Biochemist: The target is carboxy-S-adenosyl-L-methionine synthase from Pseudomonas savastanoi pv. phaseolicola: MSKETDRIFAQPLAQVPDFAFNEDVVRVFPDMIKRSVPGYPTIVENLGVLAAQFAQPDTVLYDLGSSLGAVTQALRRHVRSEGCEVIAIDNSSAMVERCREYLNAQNSMFQELLPVQVIEGDILALEFKPASVVALNFTLQFIAPEQRLILLGRIRDALVPGGALILSEKLRFDDEQEHALLTDLHIAFKRANGYSDLEIAQKRSAIENVMKPDSLEEHRQRLLAAGFSKVVPWFQCLNFTSLIALP

The starting minibinder is: SDEDDEELAKAFAEFILENMKDFFGDDDDFADFFEDDEKALEAIADFLYKNLSRSDIEKFLILVY

Backbone model:
């Protein structure tokens, strides 16, 4: 069986001589995200602040699609509600491994952080515990469209009274002129953060047929259909947004 | 296609190298690494090959695109 579906290189290249050097490649990923996603640091830090307002005693705080654990770390910095724990889940073994390393470093530097579990798994198969905060931070877009409503319904059912879902996504705009403008402004943002026109053009050609973002209205409609009573946009920067959904 | 995959891999390695130069550019420990872009790109590509799936790379690129 061919390995091409799981690897993008035709053959191995020269070996990197130092393991610490290999780790340094991954360390730039948070910076790459910050320079590419308008408002990302504000979304992550305030996700922690908002979670502290919604957290309830003896409940779980979920970081779904946790990646390298930025949201998980923010939750643990800000939430002090008694008996809470954070469950971070991602289906990438590489991301889970690195997330655990980062959280071990956080544990060594700070006292009295909420306990955390990092799980390698599929959020579609997750059996939810009672939760007061669930974060879907740039994660729903990787779920097949037909599964999104089902997942959101399961999240809604797991949320205790007074809890919240915090959902962050890149937006599409139905008005063609607005969409074109905000697409151009997003490119300008990346250029202002040091990306060359050639790098930006190459990335677009390589991923041009990737799944299109949903509009704000599509996100609102799906959340209401899943049984959330209220959807509150709290942040938008260019074509990126974060929403609070109340059960 | 294989050509699309190679183009994707090259773009990602170039993107990572550019970010590494910004992130580590003042770090003397990396001065030798940044002297030869072709060798640096090969080292980054080897790291990607060994540690990330195509799905991992695609998810990252979709996020930052």
């Amino acid at each position: 069986m061919s390995k091409e579906t799981d690897r993008i290189f035709a053959q191995p290249l020269a070996q990197v001589p130092d393991f610490a050097f290999n780790e340094d490649v991954v360390r730039v990923f948070p910076d790459m995200i910050k320079r590419s996603v308008p408002g990302y640091p504000t979304i992550v830090e305030n996700l922690g602040v908002l979670a502290a307002q919604f957290a309830q005693p003896d409940t779980v705080l979920y970081d779904l699609g946790s990646s390298l654990g930025a949201v998980t770390q923010a939750l643990r910095r800000h939430v002090r509600s008694e008996g809470c724990e954070v469950i971070a889940i991602d289906n990438s073994s590489a991301m889970v491994e690195r997330c655990r390393e980062y959280l071990n470093a956080q544990n060594s530097m700070f006292q009295e952080l909420l306990p955390v579990q990092v799980i390698e798994g599929d959020i579609l198969a997750l059996e939810f515990k009672p939760a007061s905060v669930v974060a879907l931070n740039f994660t729903l877009q990787f779920i097949a469209p037909e599964q999104r409503l089902i997942l959101l319904g399961r999240i809604r059912d797991a949320l205790v009274p007074g809890g919240a879902l915090i959902l962050s996504e890149k937006l599409r705009f139905d008005d063609e002129q607005e969409h074109a403008l905000l697409t151009d402004l997003h490119i300008a943002f990346k250029r202002a953060n040091g990306y060359s026109d050639l790098e930006i053009a190459q990335k677009r050609s390589a991923i041009e047929n990737v799944m299109k973002p949903d509009s704000l209205e599509e996100h609102r409609q799906r959340l209401l259909a899943a049984g959330f009573s209220k959807v509150v946009p709290w942040f938008q920067c260019l074509n990126f947004t974060s929403l609070i959904a109340l059960p | 296609s294989d050509e699309d995959d190679e183009e994707l891999a090259k773009a990602f390695a170039e993107f990572i190298l550019e970010n590494m130069k910004d992130f580590f550019g003042d770090d003397d420990d990396f001065a030798d690494f940044f002297e030869d872009d072709e060798k640096a790109l090969e080292a980054i590509a080897d790291f990607l090959y060994k540690n990330l799936s195509r799905s991992d790379i695609e998810k990252f690129l979709i996020l930052v695109y």

Structural biologist: Every structure and binding outcome here is computed, not measured.

Biochemist: The first step changes binder phenylalanine 30 to tyrosine, tyrosine 49 to histidine and tyrosine 65 to glutamine. Any binding penalty?

Structural biologist: None; the prediction is a gain, making this the incumbent, our best so far. Loop residue Tyr30 adds a hydrogen bond to target Asp24 and reaches Val16 and Phe21, which may outweigh position 65 losing target Lys203, Arg204 and Ile207. Position 49 makes no lasting contact. The binder also shifts, so credit is uncertain.

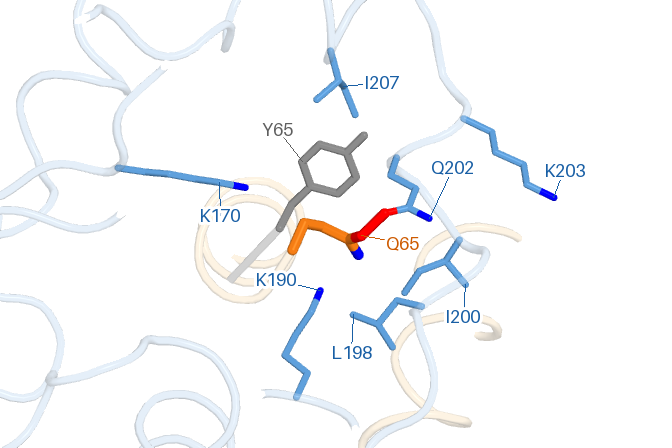
Tyrosine 65 to glutamine near target Gln202 and Ile207, with the old side chain gray, the new orange and target residues blue. Dashes in these pictures mark polar contacts in a single prediction; the text follows the consensus of the predictions, so the two can differ.

Biochemist: Does the variant with phenylalanine 12 to valine, asparagine 51 to phenylalanine and glutamate 58 to phenylalanine outperform the incumbent?

Structural biologist: No, it is predicted to underperform. In helix 1, Phe12 rests against target Phe29 and Met32, whereas the smaller valine only grazes Met32 and Leu198. That lost hydrophobic contact plausibly outweighs Phe51 meeting target Asn22 and Phe58 reaching target Arg204.

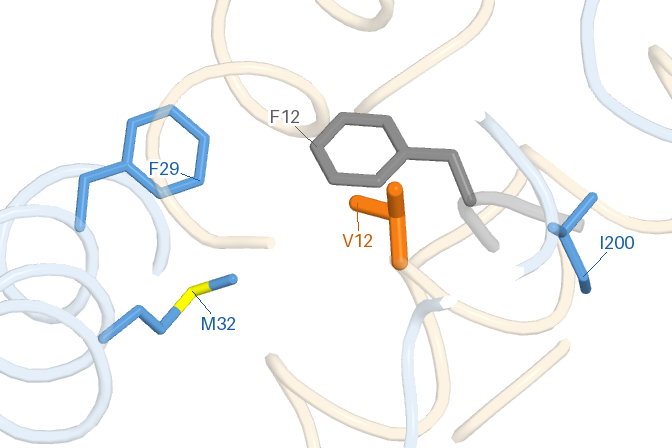
Phenylalanine 12 to valine beside target Phe29 and Met32.

Biochemist: After phenylalanine 24 to asparagine, isoleucine 44 to tryptophan and asparagine 51 to glutamine, how well does it bind?

Structural biologist: Less well, by prediction. Asn24 lets go of target Asp24, and Gln51 stays peripheral. Trp44 gains target Phe21, Asp24 and Val25, but its bulk may displace the binder, whose Ile16 loses target Val25, Phe29 and Met32.

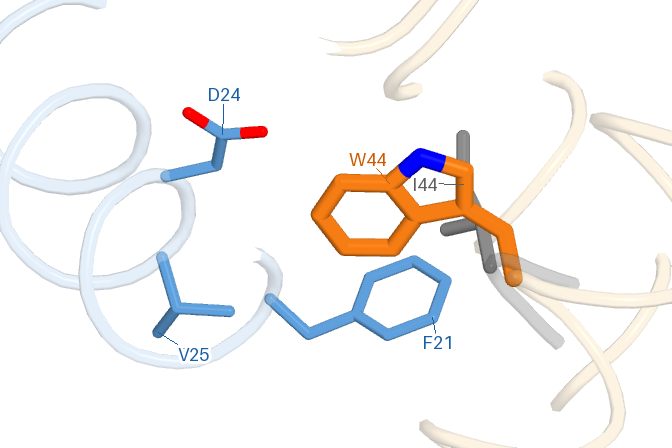
Isoleucine 44 to tryptophan beside target Phe21, Asp24 and Val25.

Biochemist: Is binding better, worse or the same with methionine 20 to tyrosine, phenylalanine 47 to tyrosine and leucine 48 to valine?

Structural biologist: Far worse, as modelled. No reliable binding arrangement emerges, so the new contacts are unknown. Binder Met20 and Phe47 both ordinarily touch target Val25, in a hydrophobic patch that may tolerate hydroxyls poorly. Leu48 has no regular target partner but might support the fold.

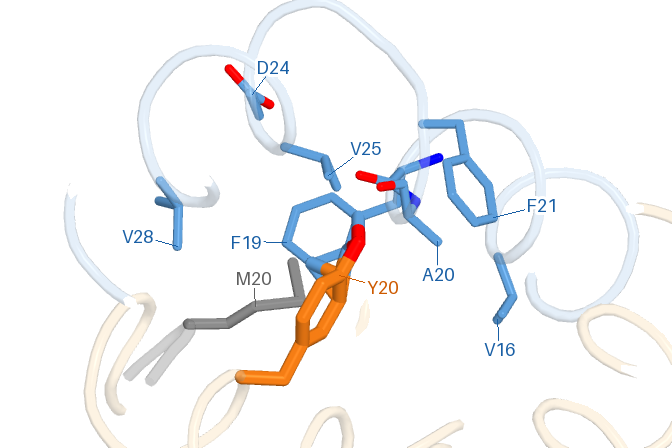
Methionine 20 to tyrosine near target Phe21, Val25 and Val28.

Biochemist: Do phenylalanine 24 to lysine, aspartate 29 to methionine and phenylalanine 60 to tyrosine make a better binder?

Structural biologist: No, the predictions are on par, so the incumbent stays. In helix 4, Tyr60 keeps target Phe29, Met32 and Ile33 and adds Met95. Met29 reaches target Pro17, while Lys24 loses target Asp24. Gains and losses may cancel.

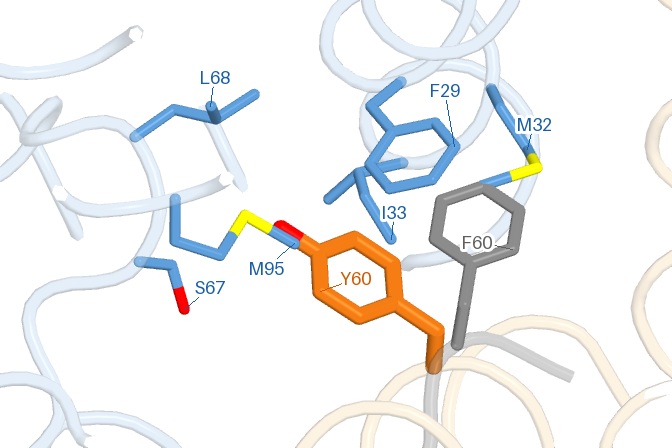
Phenylalanine 60 to tyrosine among target Phe29, Ile33 and Met95.

Biochemist: With lysine 10 to glutamate, asparagine 19 to threonine and glutamine 65 to tyrosine, is the complex more or less stable?

Structural biologist: Far more stable in the prediction, and all three carry forward. The restored terminal Tyr65 lies against target Ile207 and Met211 and hydrogen-bonds to the Gln202 backbone. Thr19 keeps asparagine's partners and Glu10 has none, so the ring is the likeliest contributor, though it is not tested alone.

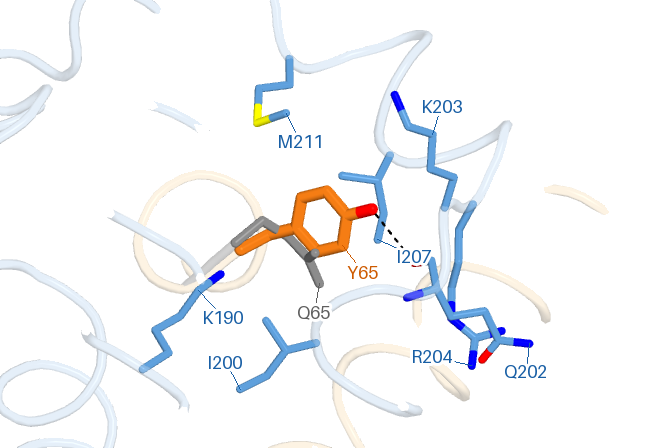
Glutamine 65 to tyrosine near target Gln202, Ile207 and Met211.

Biochemist: Any binding penalty from isoleucine 16 to tyrosine, aspartate 29 to glycine and isoleucine 44 to histidine?

Structural biologist: Yes, a predicted penalty. Tyr16 hydrogen-bonds to target Asp24 but leaves Val25, and binder Met20 loses target Phe21 and Val25. The larger ring may disrupt that hydrophobic cluster. Gly29 and His44 make little or no contact.

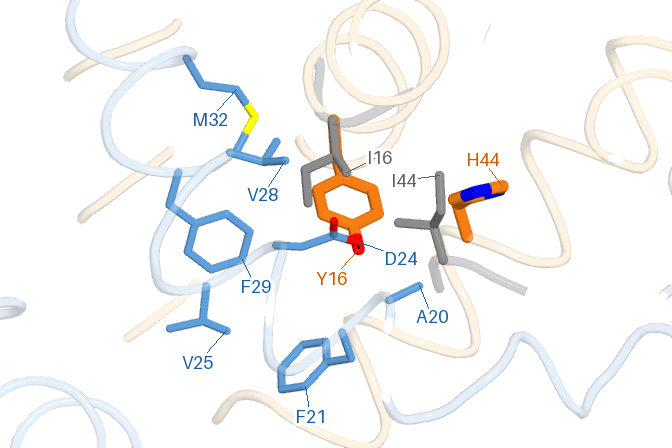
Isoleucine 16 to tyrosine and isoleucine 44 to histidine near target Phe21, Asp24 and Val25.

Biochemist: Does the variant with threonine 19 to glutamate, phenylalanine 23 to tyrosine and aspartate 26 to glutamine outperform the incumbent?

Structural biologist: No, it is expected to underperform. Glu19 gains a salt bridge to target Arg35 but sits near Asp31, where repulsion may offset it. Tyr23 adds target Arg27, and Gln26 stays free. Binder Phe15 and Ile16 also lose some packing.

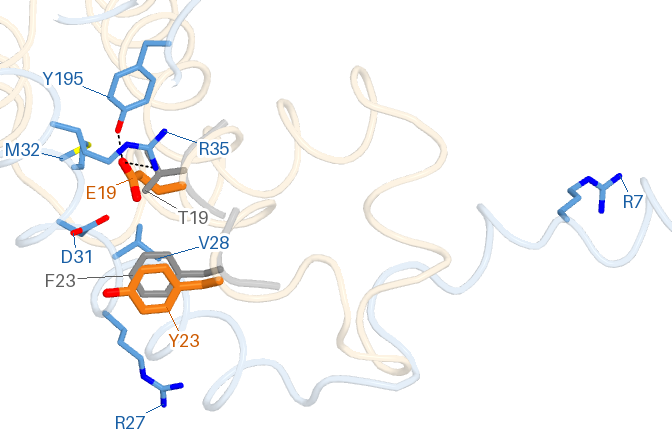
Threonine 19 to glutamate and phenylalanine 23 to tyrosine near target Arg27, Asp31 and Arg35.

Biochemist: After phenylalanine 24 to glutamine, aspartate 26 to glutamate and glutamate 58 to tyrosine, how well does it bind?

Structural biologist: About as well, by computation, so none is kept. Gln24 still touches target Asp24, and Glu26 finds no partner. Tyr58 hydrogen-bonds to the target backbone at Val210 and Met211, perhaps offset by helix 1 losing contacts with target Ala206 and Ile207.

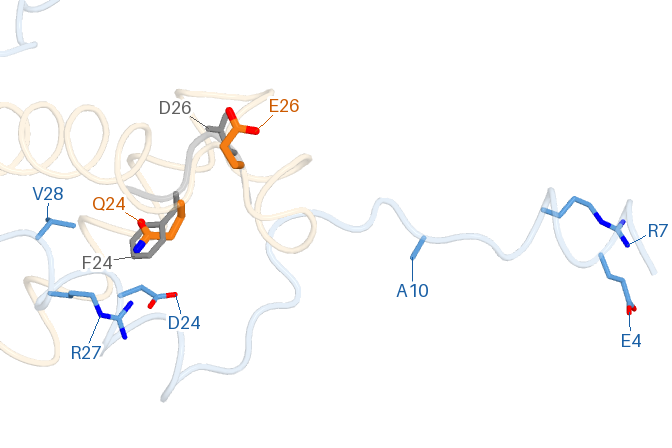
Phenylalanine 24 to glutamine and aspartate 26 to glutamate near target Asp24 and Arg27.

Biochemist: Is binding better, worse or the same with phenylalanine 23 to histidine, aspartate 28 to proline and aspartate 29 to lysine?

Structural biologist: Better, as predicted by the modelling, and this becomes the incumbent. His23 retains target Val28 and Asp31 while adding a hydrogen bond to the latter. Lys29 forms a salt bridge with target Asp24; Pro28 has no steady partner. Trading two loop carboxylates away while adding donors plausibly suits this acidic stretch.

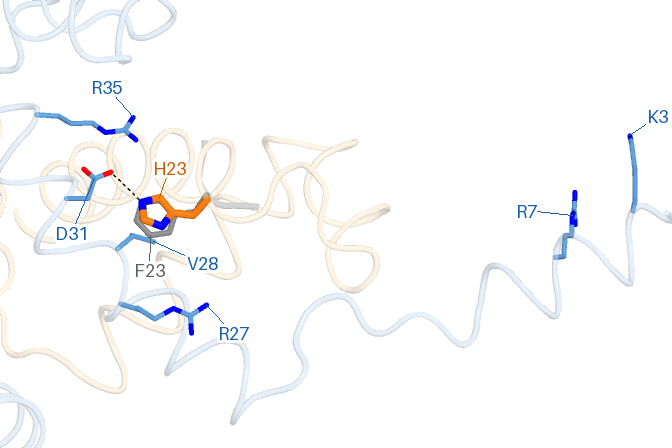
Phenylalanine 23 to histidine beside target Val28 and Asp31.

Biochemist: Do phenylalanine 15 to tryptophan, lysine 29 to arginine and tyrosine 65 to histidine make a better binder?

Structural biologist: No, predicted binding is on par, and the incumbent stands. These mutations largely conserve chemistry. Trp15 keeps its neighbours and adds a hydrogen bond to target Ser36, Arg29 preserves the salt bridge, and His65 holds target Ile207 while exchanging Met211 for Arg204.

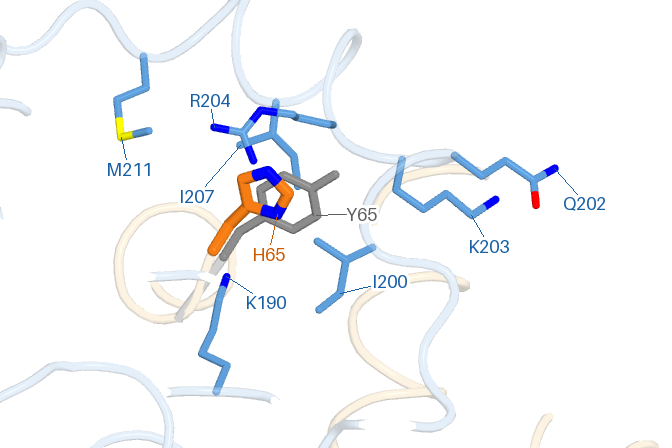
Tyrosine 65 to histidine near target Arg204, Ile207 and Met211.

Biochemist: With phenylalanine 47 to asparagine, leucine 61 to tyrosine and isoleucine 62 to tyrosine, is the complex more or less stable?

Structural biologist: Far less stable, as modelled. Asn47 leaves target Asn22, Val25 and Val26 for Phe19 and Phe21. Tyr61 trades target Ile207 for Glu208, and Tyr62 loses target Val210 while meeting Gln141 and Lys170. Hydrophobic matching seems to suffer on both helices 3 and 4.

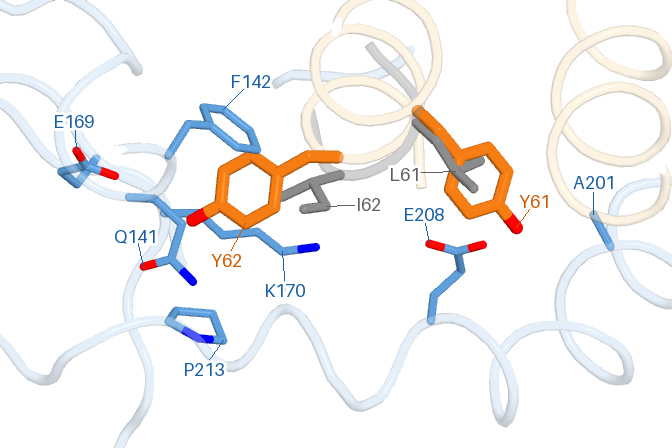
Leucine 61 to tyrosine and isoleucine 62 to tyrosine near target Phe142, Lys170 and Glu208.

Biochemist: Any binding penalty from glutamate 14 to arginine, phenylalanine 33 to leucine and glutamate 58 to isoleucine?

Structural biologist: None predicted, and no bonus, so this step is set aside. Arg14 replaces a salt bridge to target Arg204 with a like-charge pairing, Leu33 only brushes target Phe21, and Ile58 keeps target Val210. These contacts don't explain the tolerance.

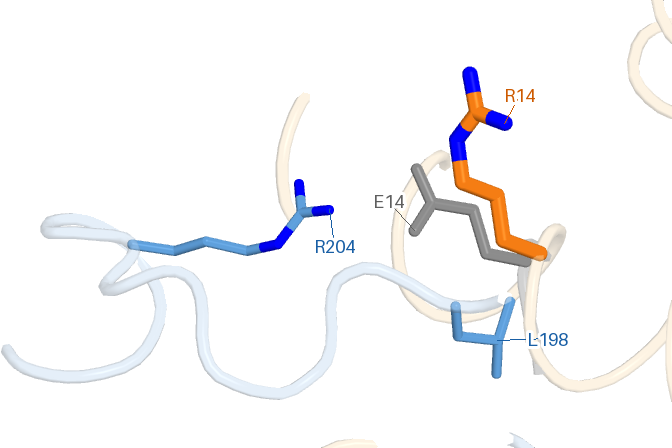
Glutamate 14 to arginine near target Leu198 and Arg204.

Biochemist: Does the variant with glutamate 14 to leucine, tyrosine 30 to valine and aspartate 32 to threonine outperform the incumbent?

Structural biologist: No, its predicted binding is far worse. Val30 loses target Phe21 and Asp24, and binder Lys29 loses its salt bridge, although Thr32 hydrogen-bonds to target Asp18. Leu14 gives up the bridge to target Arg204, but so does the tolerated Arg14, which points toward position 30.

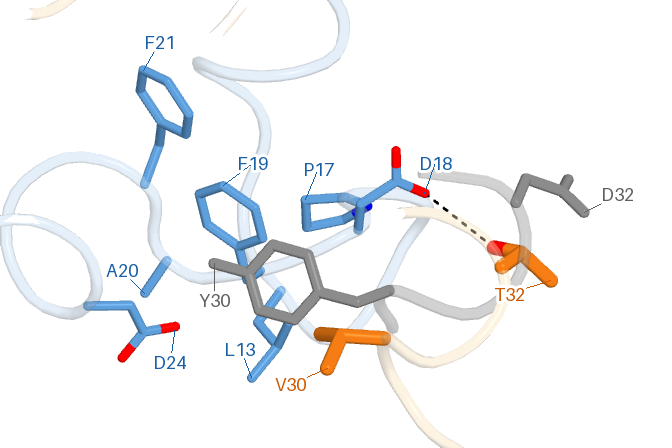
Tyrosine 30 to valine and aspartate 32 to threonine near target Asp18, Phe21 and Asp24.

Biochemist: Which design is best overall?

Structural biologist: The one from step ten, predicted to bind far better than the start. It carries Glu10, Thr19, His23, Pro28, Lys29, Tyr30 and His49: SDEDDEELAEAFAEFILETMKDHFGDDPKYADFFEDDEKALEAIADFLHKNLSRSDIEKFLILVY

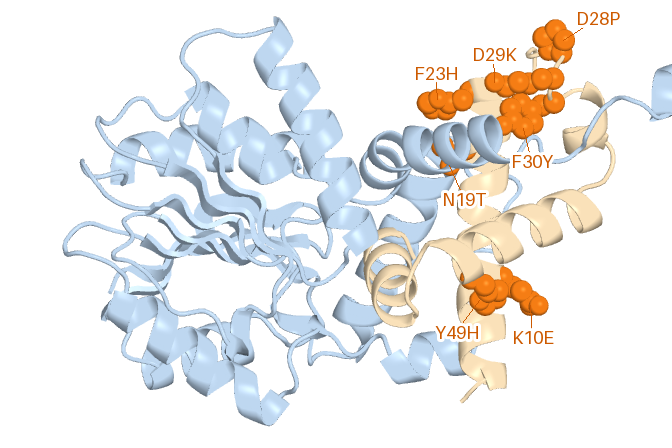
The final complex, with the target pale blue, the binder pale orange and side chains differing from the start as orange spheres.

Biochemist: What does this target want from a binder?

Structural biologist: The predictions favor a hydrophobic core: binder Phe12, Ile16, Met20 and Phe47 over target Val25, Phe29 and Met32, aromatics at binder positions 15 and 60, and aliphatic Leu61 and Ile62 against target Ile207 and Val210. Binder position 65 appears to suit a ring, either tyrosine or histidine. At the edge, they favor donors and positive charge, with His23 facing target Asp31, and Tyr30 plus lysine or arginine at 29 facing target Asp24.

They argue against shrinking binder positions 12 or 30, an acid at 19, a polar group at 47, or bulky rings at 16, 20, 44, 61 and 62. Because the mutations come in groups, each preference remains an inference.